Mutating a minibinder against a bacterial response regulator

The target was a bacterial response regulator, possibly a single domain of it: MPNKILIVEDNDNNRRLFQDILSFHGHEVAVASDGQEGVALARQLMPDLVLMDIQMPGMDGMSAGCQLKADPATRGLRIIALTSFAMQGDEAKFLAAGFDGYLSKPVSTRELPILVKKWLEATP

The starting binder was an 82-residue miniprotein: MSKVSEEVRKMVEELAKKAKEQGVLDAELAVALRYMREGAPVEQIRMLRENILEDLEDRGQDELLEMFKKAFDAYLEEQENQ

Predicted starting complex, target first:
């Protein structure tokens, strides 16, 4: 069975591009355009991996990630933060919130499928 | 999505065919070509352009490299004139 990936990203161009690149690599990809939709779809689909853009208007990705990690039903989901922040303090903030990792923006379309494969293959 | 001329469609079709024959129709190129067929915003193809050019150059695919450059340039010109 293909792995399920949820991408939570408000930029239409990025969202479509990441979905298409990962789908080309055989993943089953769902997309959400904001944090509220992201939380709803994560609960509905129980994906193997969530790529969560932290900097979104409205309910931001940090809040969405925290909400998922606070809920016993979704706490086990693997959630990777997509962030423009490269500062050391920001990394600690994501880990303290329960994120399983992070990826610096801009996201390389060449590197993304490689990194996703590694995260999907990682032992919990 | 905008209009796409038959000229650009033919360029994209030939490029896709040749890239498939050469075994180099990777995800980024395949997606870029689909976007050009569909009339996607130029910026969506531009996000992929440099990686595609680098990959084709690294693989010594000079003909495909020039075909992609020509297809993208034609696409860009058409989109700017709409």
């Amino acid at each position: 069975m293909p792995n399920k990936i949820l991408i939570v990203e408000d930029n239409d161009n990025n969202r479509r591009l990441f979905q298409d690149i990962l789908s080309f690599h055989g993943h089953e990809v769902a997309v959400a355009s904001d944090g509220q939709e992201g939380v709803a779809l994560a609960r509905q689909l129980m994906p193997d991996l969530v790529l969560m853009d932290i900097q979104m208007p409205g309910m931001d990705g940090m809040s969405a990630g925290c909400q998922l990690k606070a809920d016993p039903a979704t706490r086990g989901l693997r959630i990777i933060a997509l962030t423009s922040f490269a500062m050391q303090g920001d990394e600690a903030k994501f880990l303290a919130a329960g994120f399983d990792g992070y990826l610096s923006k801009p996201v390389s379309t060449r590197e993304l499928p490689i990194l996703v494969k590694k995260w999907l293959e990682a032992t919990p | 999505m905008s209009k796409v001329s038959e000229e650009v469609r033919k360029m994209v079709e030939e490029l896709a065919k040749k890239a498939k024959e050469q075994g180099v129709l990777d995800a980024e190129l395949a997606v870029a070509l689909r976007y050009m067929r569909e009339g996607a915003p130029v910026e969506q193809i531009r996000m992929l352009r440099e990686n595609i050019l680098e990959d084709l150059e690294d693989r010594g695919q000079d003909e495909l490299l020039e075909m992609f450059k020509k297809a993208f340039d034609a696409y860009l010109e058409e989109q700017e004139n709409q």

All structures and outcomes here were computed, and none was confirmed by experiment.

The first design was D62->L, at a helix 4 position with no steady target contact. The mutant was predicted to engage the target about as tightly as the starting binder, which remained the running best. Leucine made no steady contact either, so the lost charge probably mattered little to the interface.

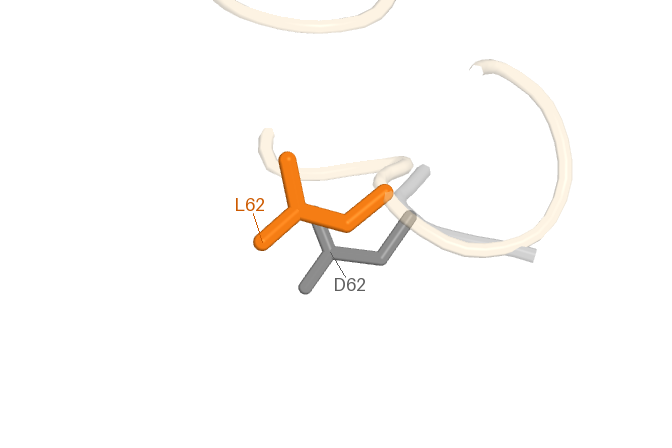
D62->L, with no target residue near enough to draw; close-ups show old side chains in gray, new ones in orange and target residues in blue. Dashes in these pictures mark polar contacts in a single prediction; the discussion ignores those that don't recur across predictions.

Y35->F + M47->Q came next. Y35, in helix 2, lay against target R16 and D20 and hydrogen-bonded to D20, while M47, in helix 3, rested on target L17. Predicted recognition of the target was far poorer, and the complex could not be modelled reliably. Phenylalanine lacks the hydroxyl that can bond to D20, and glutamine is more polar than methionine, so either could have contributed.

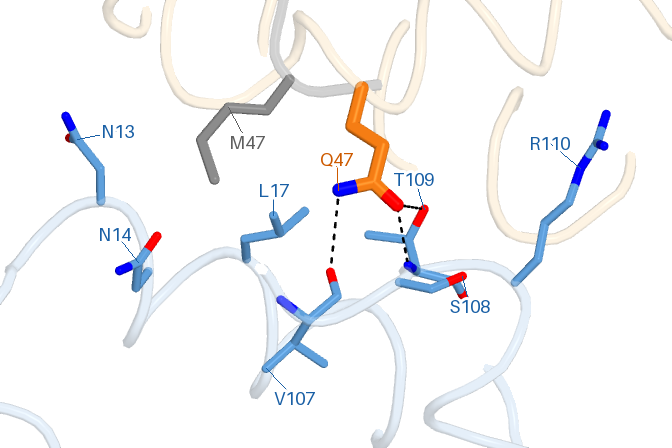
M47->Q near target N13, N14, L17, T109 and R110.

R34->K altered a helix 2 residue that formed a salt bridge with target D20. Predicted binding improved, and this became the running best. Lysine kept the bridge, though its charge lay near the like charge of target R16. The contacts did not explain the gain.

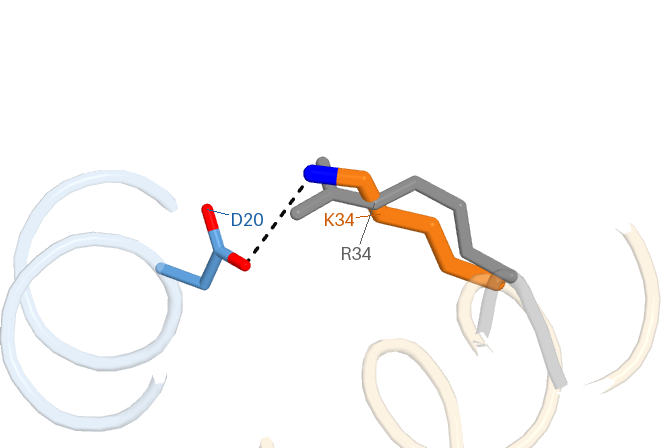
R34->K beside target D20.

K34->R + E80->K restored arginine at the bridge to target D20 and reversed a charge in helix 4 that had no steady target contact. This binder was expected to engage the target less tightly than the running best. R34 still paired with D20 and sat near R16, and K80 stayed clear of the target. The result fit a preference for lysine at 34, although K80 may have played a part.

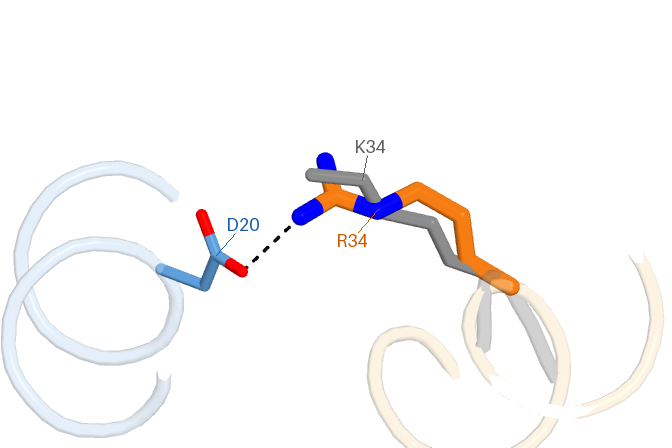
K34->R beside target D20.

A27->L + V31->P replaced helix 2 residues that sat against target F24 and D20, respectively. Modelled recognition was much poorer, with no dependable placement of the binder. Leucine may have crowded F24, and proline, which lacks a backbone NH, may have distorted the helix.

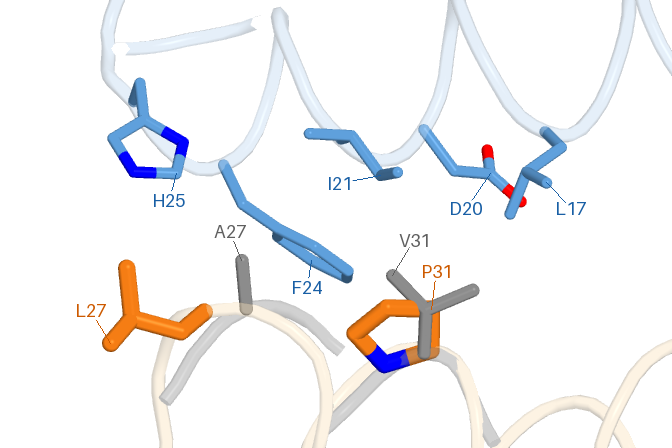
A27->L + V31->P near target L17, D20, I21, F24 and H25.

In L25->D + E28->R, the loop residue L25 had only grazed target F24. E28, in helix 2, had lain against target T109 and hydrogen-bonded to it and to the R110 backbone. Computed binding deteriorated versus the running best. D25 settled against F24, and R28 bonded to the T109 backbone but brought positive charge close to R110. Binder D55 gained a salt bridge to R110, while binder N51 lost its backbone hydrogen bond there. Charge repulsion was a plausible cause, as was placing a carboxylate against an aromatic ring.

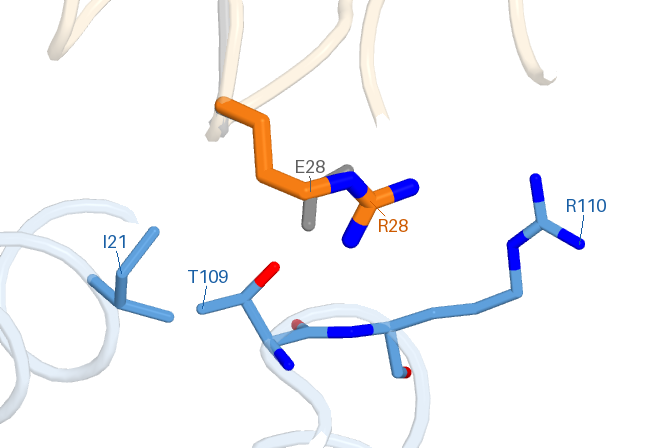
E28->R near target I21, T109 and R110.

D26->N + P41->M changed two loop residues: D26 brushed target F24, and P41 had no steady contact. The binder was predicted to engage the target more tightly and became the running best. N26 still only brushed F24, but M41 reached target N13 and R16. Binder Q44 also gained packing against target L17 as M47 lost it. The long, flexible methionine probably added useful contact, though its effect was not separated from that of N26.

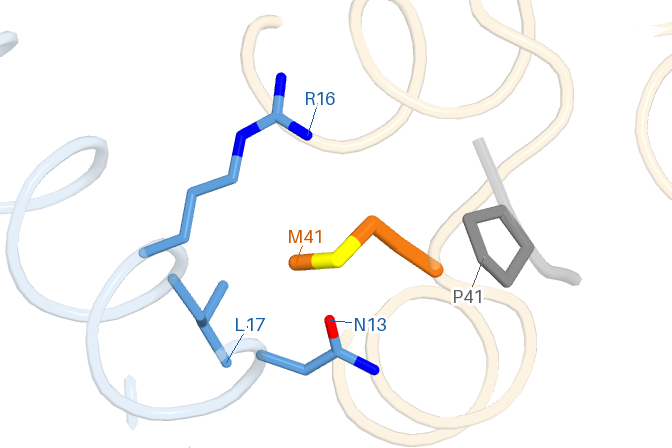
P41->M near target N13, R16 and L17.

V31->L enlarged a side chain that now sat against target D20 and I21. Predicted recognition was poorer than for the running best. Leucine touched the same residues, but contacts shifted elsewhere: binder M47 regained target L17, N51 hydrogen-bonded to target T109, and E28 stopped packing against target R110. The extra bulk may have nudged helix 2 out of its preferred seat.

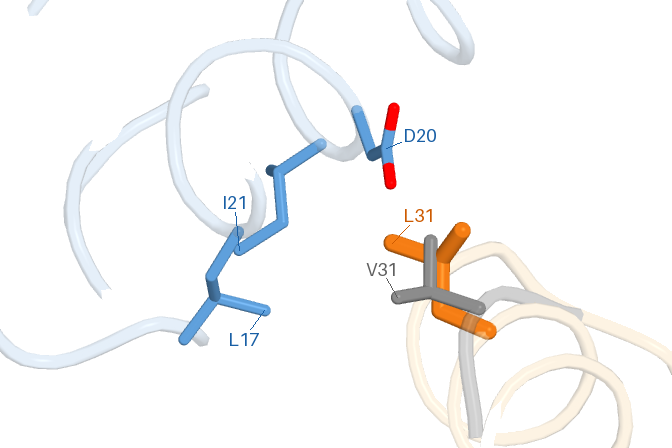
V31->L near target L17, D20 and I21.

K34->Y replaced the lysine that paired with target D20 and lay near R16. Modelled binding fell below that of the running best. Tyrosine only skimmed R16 and made no salt bridge, although binder M47 returned to target L17. The bridge was apparently worth more than relief from the neighboring like charge.

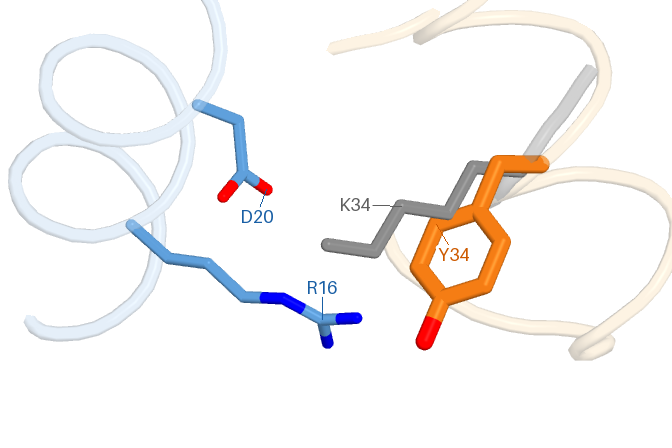
K34->Y near target R16 and D20.

V31->Y + Q44->D changed the valine against target D20 and I21, along with a helix 3 glutamine that lay on target N13 and L17 and hydrogen-bonded to N14. This binder was expected to engage the target far less tightly, and no reliable complex emerged. Tyrosine may have been too large where even leucine had done worse, and the short, charged aspartate would be a poor partner for L17.

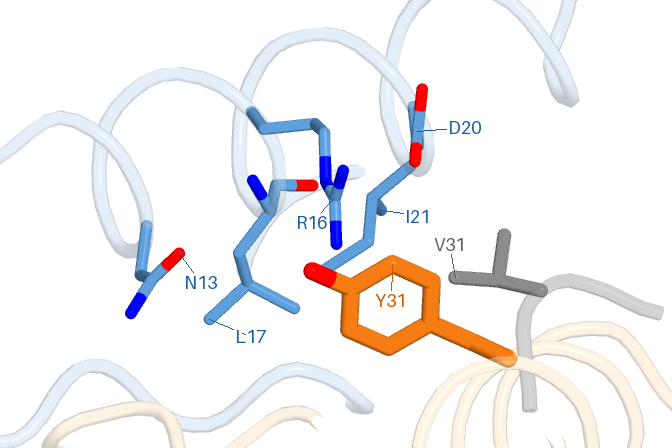
V31->Y near target N13, R16, L17, D20 and I21.

A27->K + E54->M replaced the alanine against target F24 and a helix 3 glutamate that formed a salt bridge with target R110. Computed recognition was far poorer, and the binder's position was left uncertain. Lysine may not have fit against F24, and methionine could not keep the bridge.

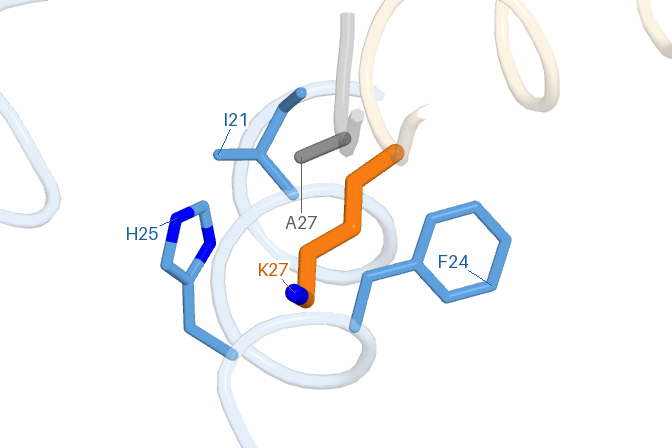
A27->K near target I21, F24 and H25.

In Y35->F + M41->I, the tyrosine had touched target R16, L17 and D20, with a hydrogen bond to D20, and the methionine had touched N13 and R16. Predicted binding deteriorated sharply. F35 kept R16 and L17 but lost D20 entirely, and the shorter, branched I41 reached only N13. Both losses could have mattered, and the repeated large drop with F35 cast suspicion on the missing hydroxyl.

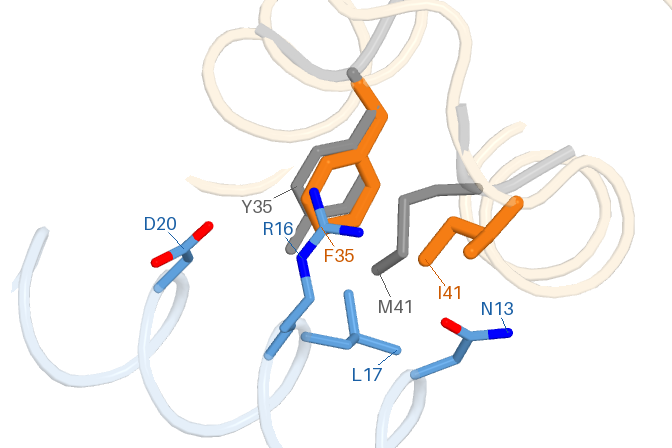
Y35->F + M41->I near target N13, R16, L17 and D20.

A27->L + Q44->S changed the alanine on target F24 and the glutamine that contacted target N13, N14 and L17. The binder was predicted to engage the target much less tightly than the running best, and could not be placed with confidence. Crowding at F24 was again a possibility, and serine was probably too short to cover the glutamine's contacts.

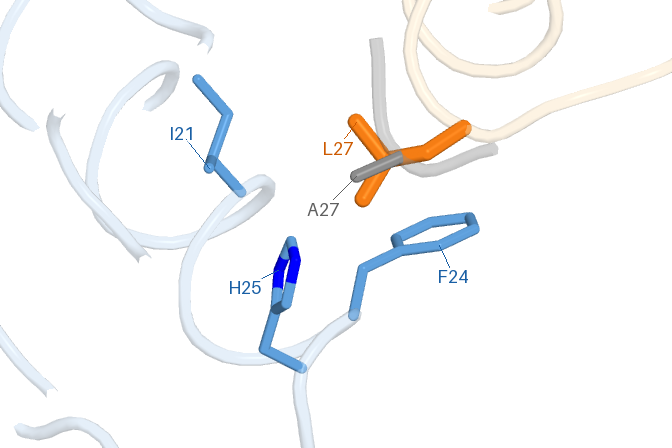
A27->L near target I21, F24 and H25.

M47->Q + L76->M involved a methionine that by now only grazed target L17 and a helix 4 leucine with no steady target contact. Predicted recognition was better, and the design became the running best. Q47 also only grazed L17, and M76 stayed away from the target, so the contacts left the gain unexplained. Q47 was evidently acceptable here, which suggested that F35 had been the main liability in their earlier pairing, although the rest of the binder had since changed.

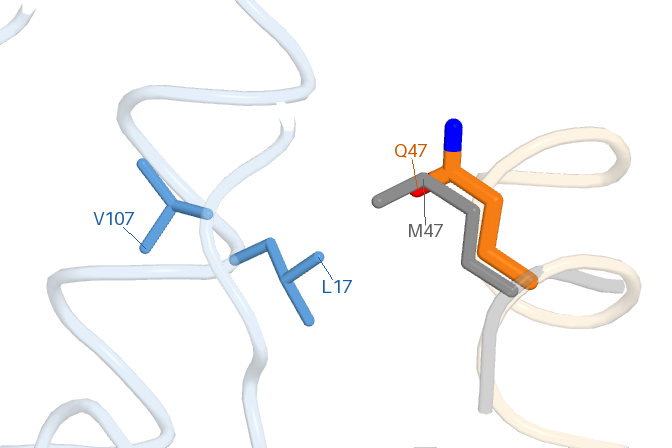
M47->Q near target L17 and V107.

K34->E + M41->Y reversed the charge that paired with target D20 and put a ring in place of the methionine on target N13 and R16. Modelled binding deteriorated greatly versus the running best. Y41 kept both contacts and added a hydrogen bond to R16, but E34 made no steady contact, and binder Y35 no longer packed against D20. Trading the salt bridge for likely repulsion from D20 was the more probable cause, though Y41 was not tested alone.

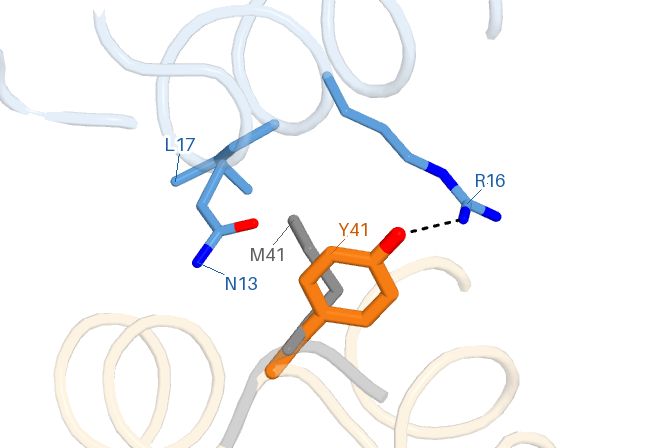
M41->Y near target N13, R16 and L17.

R9->K + V42->A changed positions in helices 1 and 3, neither in steady contact with the target. The binder was expected to engage the target about as tightly as the running best, and the mutations were not kept. Neither new residue made steady contact, which probably explained the small effect.

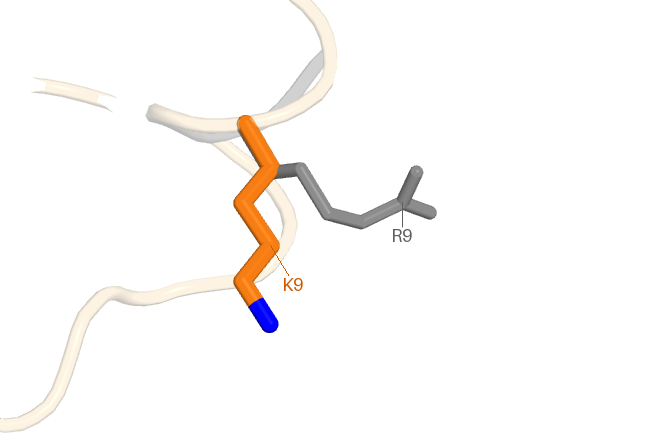
R9->K, with no target residue near enough to draw.

Q44->L + E54->R replaced the glutamine against target N13 and L17 and a glutamate that no longer had a steady contact. Computed recognition was far poorer. L44 touched the same residues and R54 made no steady contact, but binder L48 came away from target L17 and N51 stopped packing against target R110. Helix 3 may have shifted, either because leucine suited the polar N13 less well or because R54 added positive charge on the side toward R110.

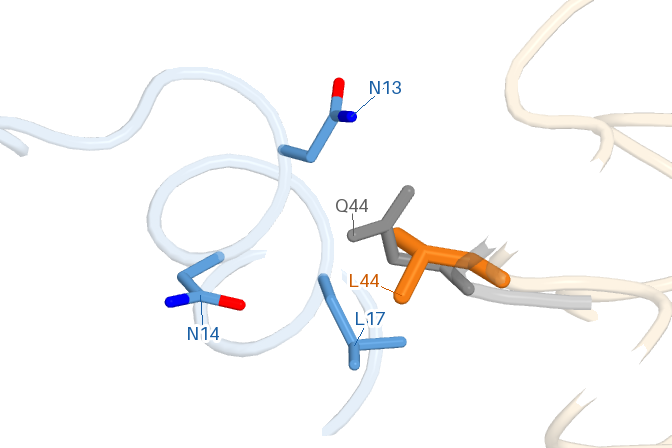
Q44->L near target N13, N14 and L17.

V12->A + F72->Y altered residues in helices 1 and 4 that had no steady target contact. Predicted binding held roughly steady, and the running best was unchanged. The new residues also stayed off the interface, likely leaving the binding face much as it was.

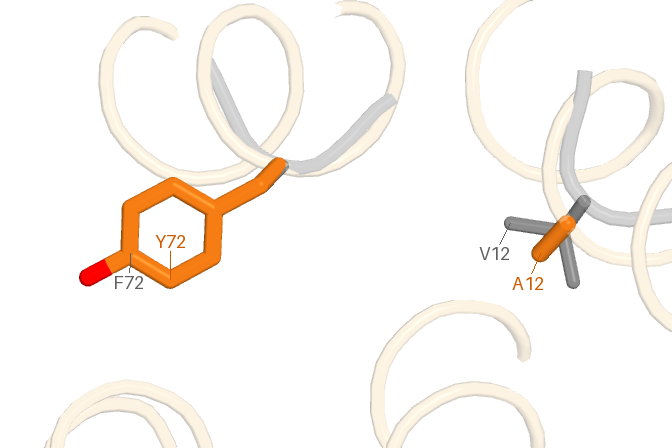
V12->A + F72->Y, with no target residue near enough to draw.

The best design overall carried D26->N + R34->K + P41->M + M47->Q + L76->M. It was predicted to bind far better than the starting binder, with a confidently modelled interface: MSKVSEEVRKMVEELAKKAKEQGVLNAELAVALKYMREGAMVEQIRQLRENILEDLEDRGQDELLEMFKKAFDAYMEEQENQ

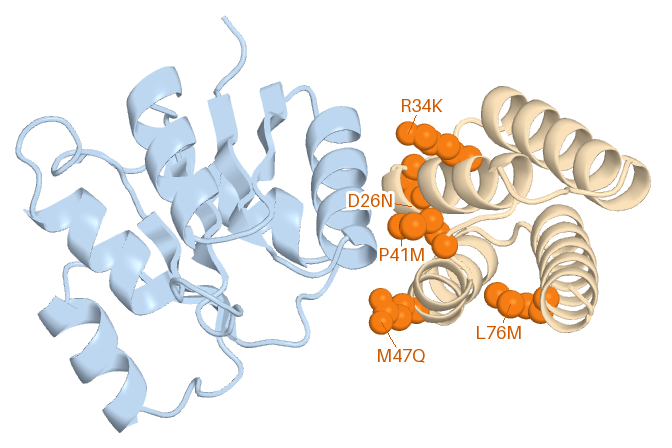
The final complex, with the target in pale blue, the binder in pale orange and side chains that differ from the start as orange spheres.

The predictions favored a binder that laid helices 2 and 3 across the target's helical surface from N13 to F24 and its T109–R110 loop. Around target D20, they favored lysine at binder position 34 for the salt bridge and tyrosine at 35 for packing and a hydrogen bond. Compact nonpolar residues suited the neighboring surface, with A27 and A30 against target F24 and V31 against D20 and I21. At the N13 end, the favored binder had a long, flexible M41 on target N13 and R16, an E38 salt bridge to R16, and Q44 spanning N13 and L17. Binder L48 covered target L17 and T109, while E28 and N51 supplied hydrogen bonds to the loop.

The predictions argued against added bulk at 27 or 31, proline at 31, losing the positive charge at 34 or the hydroxyl at 35, replacing Q44, and adding positive charge near target R110. Only V31->L and K34->Y among these were tested alone, so the other warnings rested on paired mutations. A30, E38, L48 and N51 were never varied, and their roles were inferred from modelled contacts.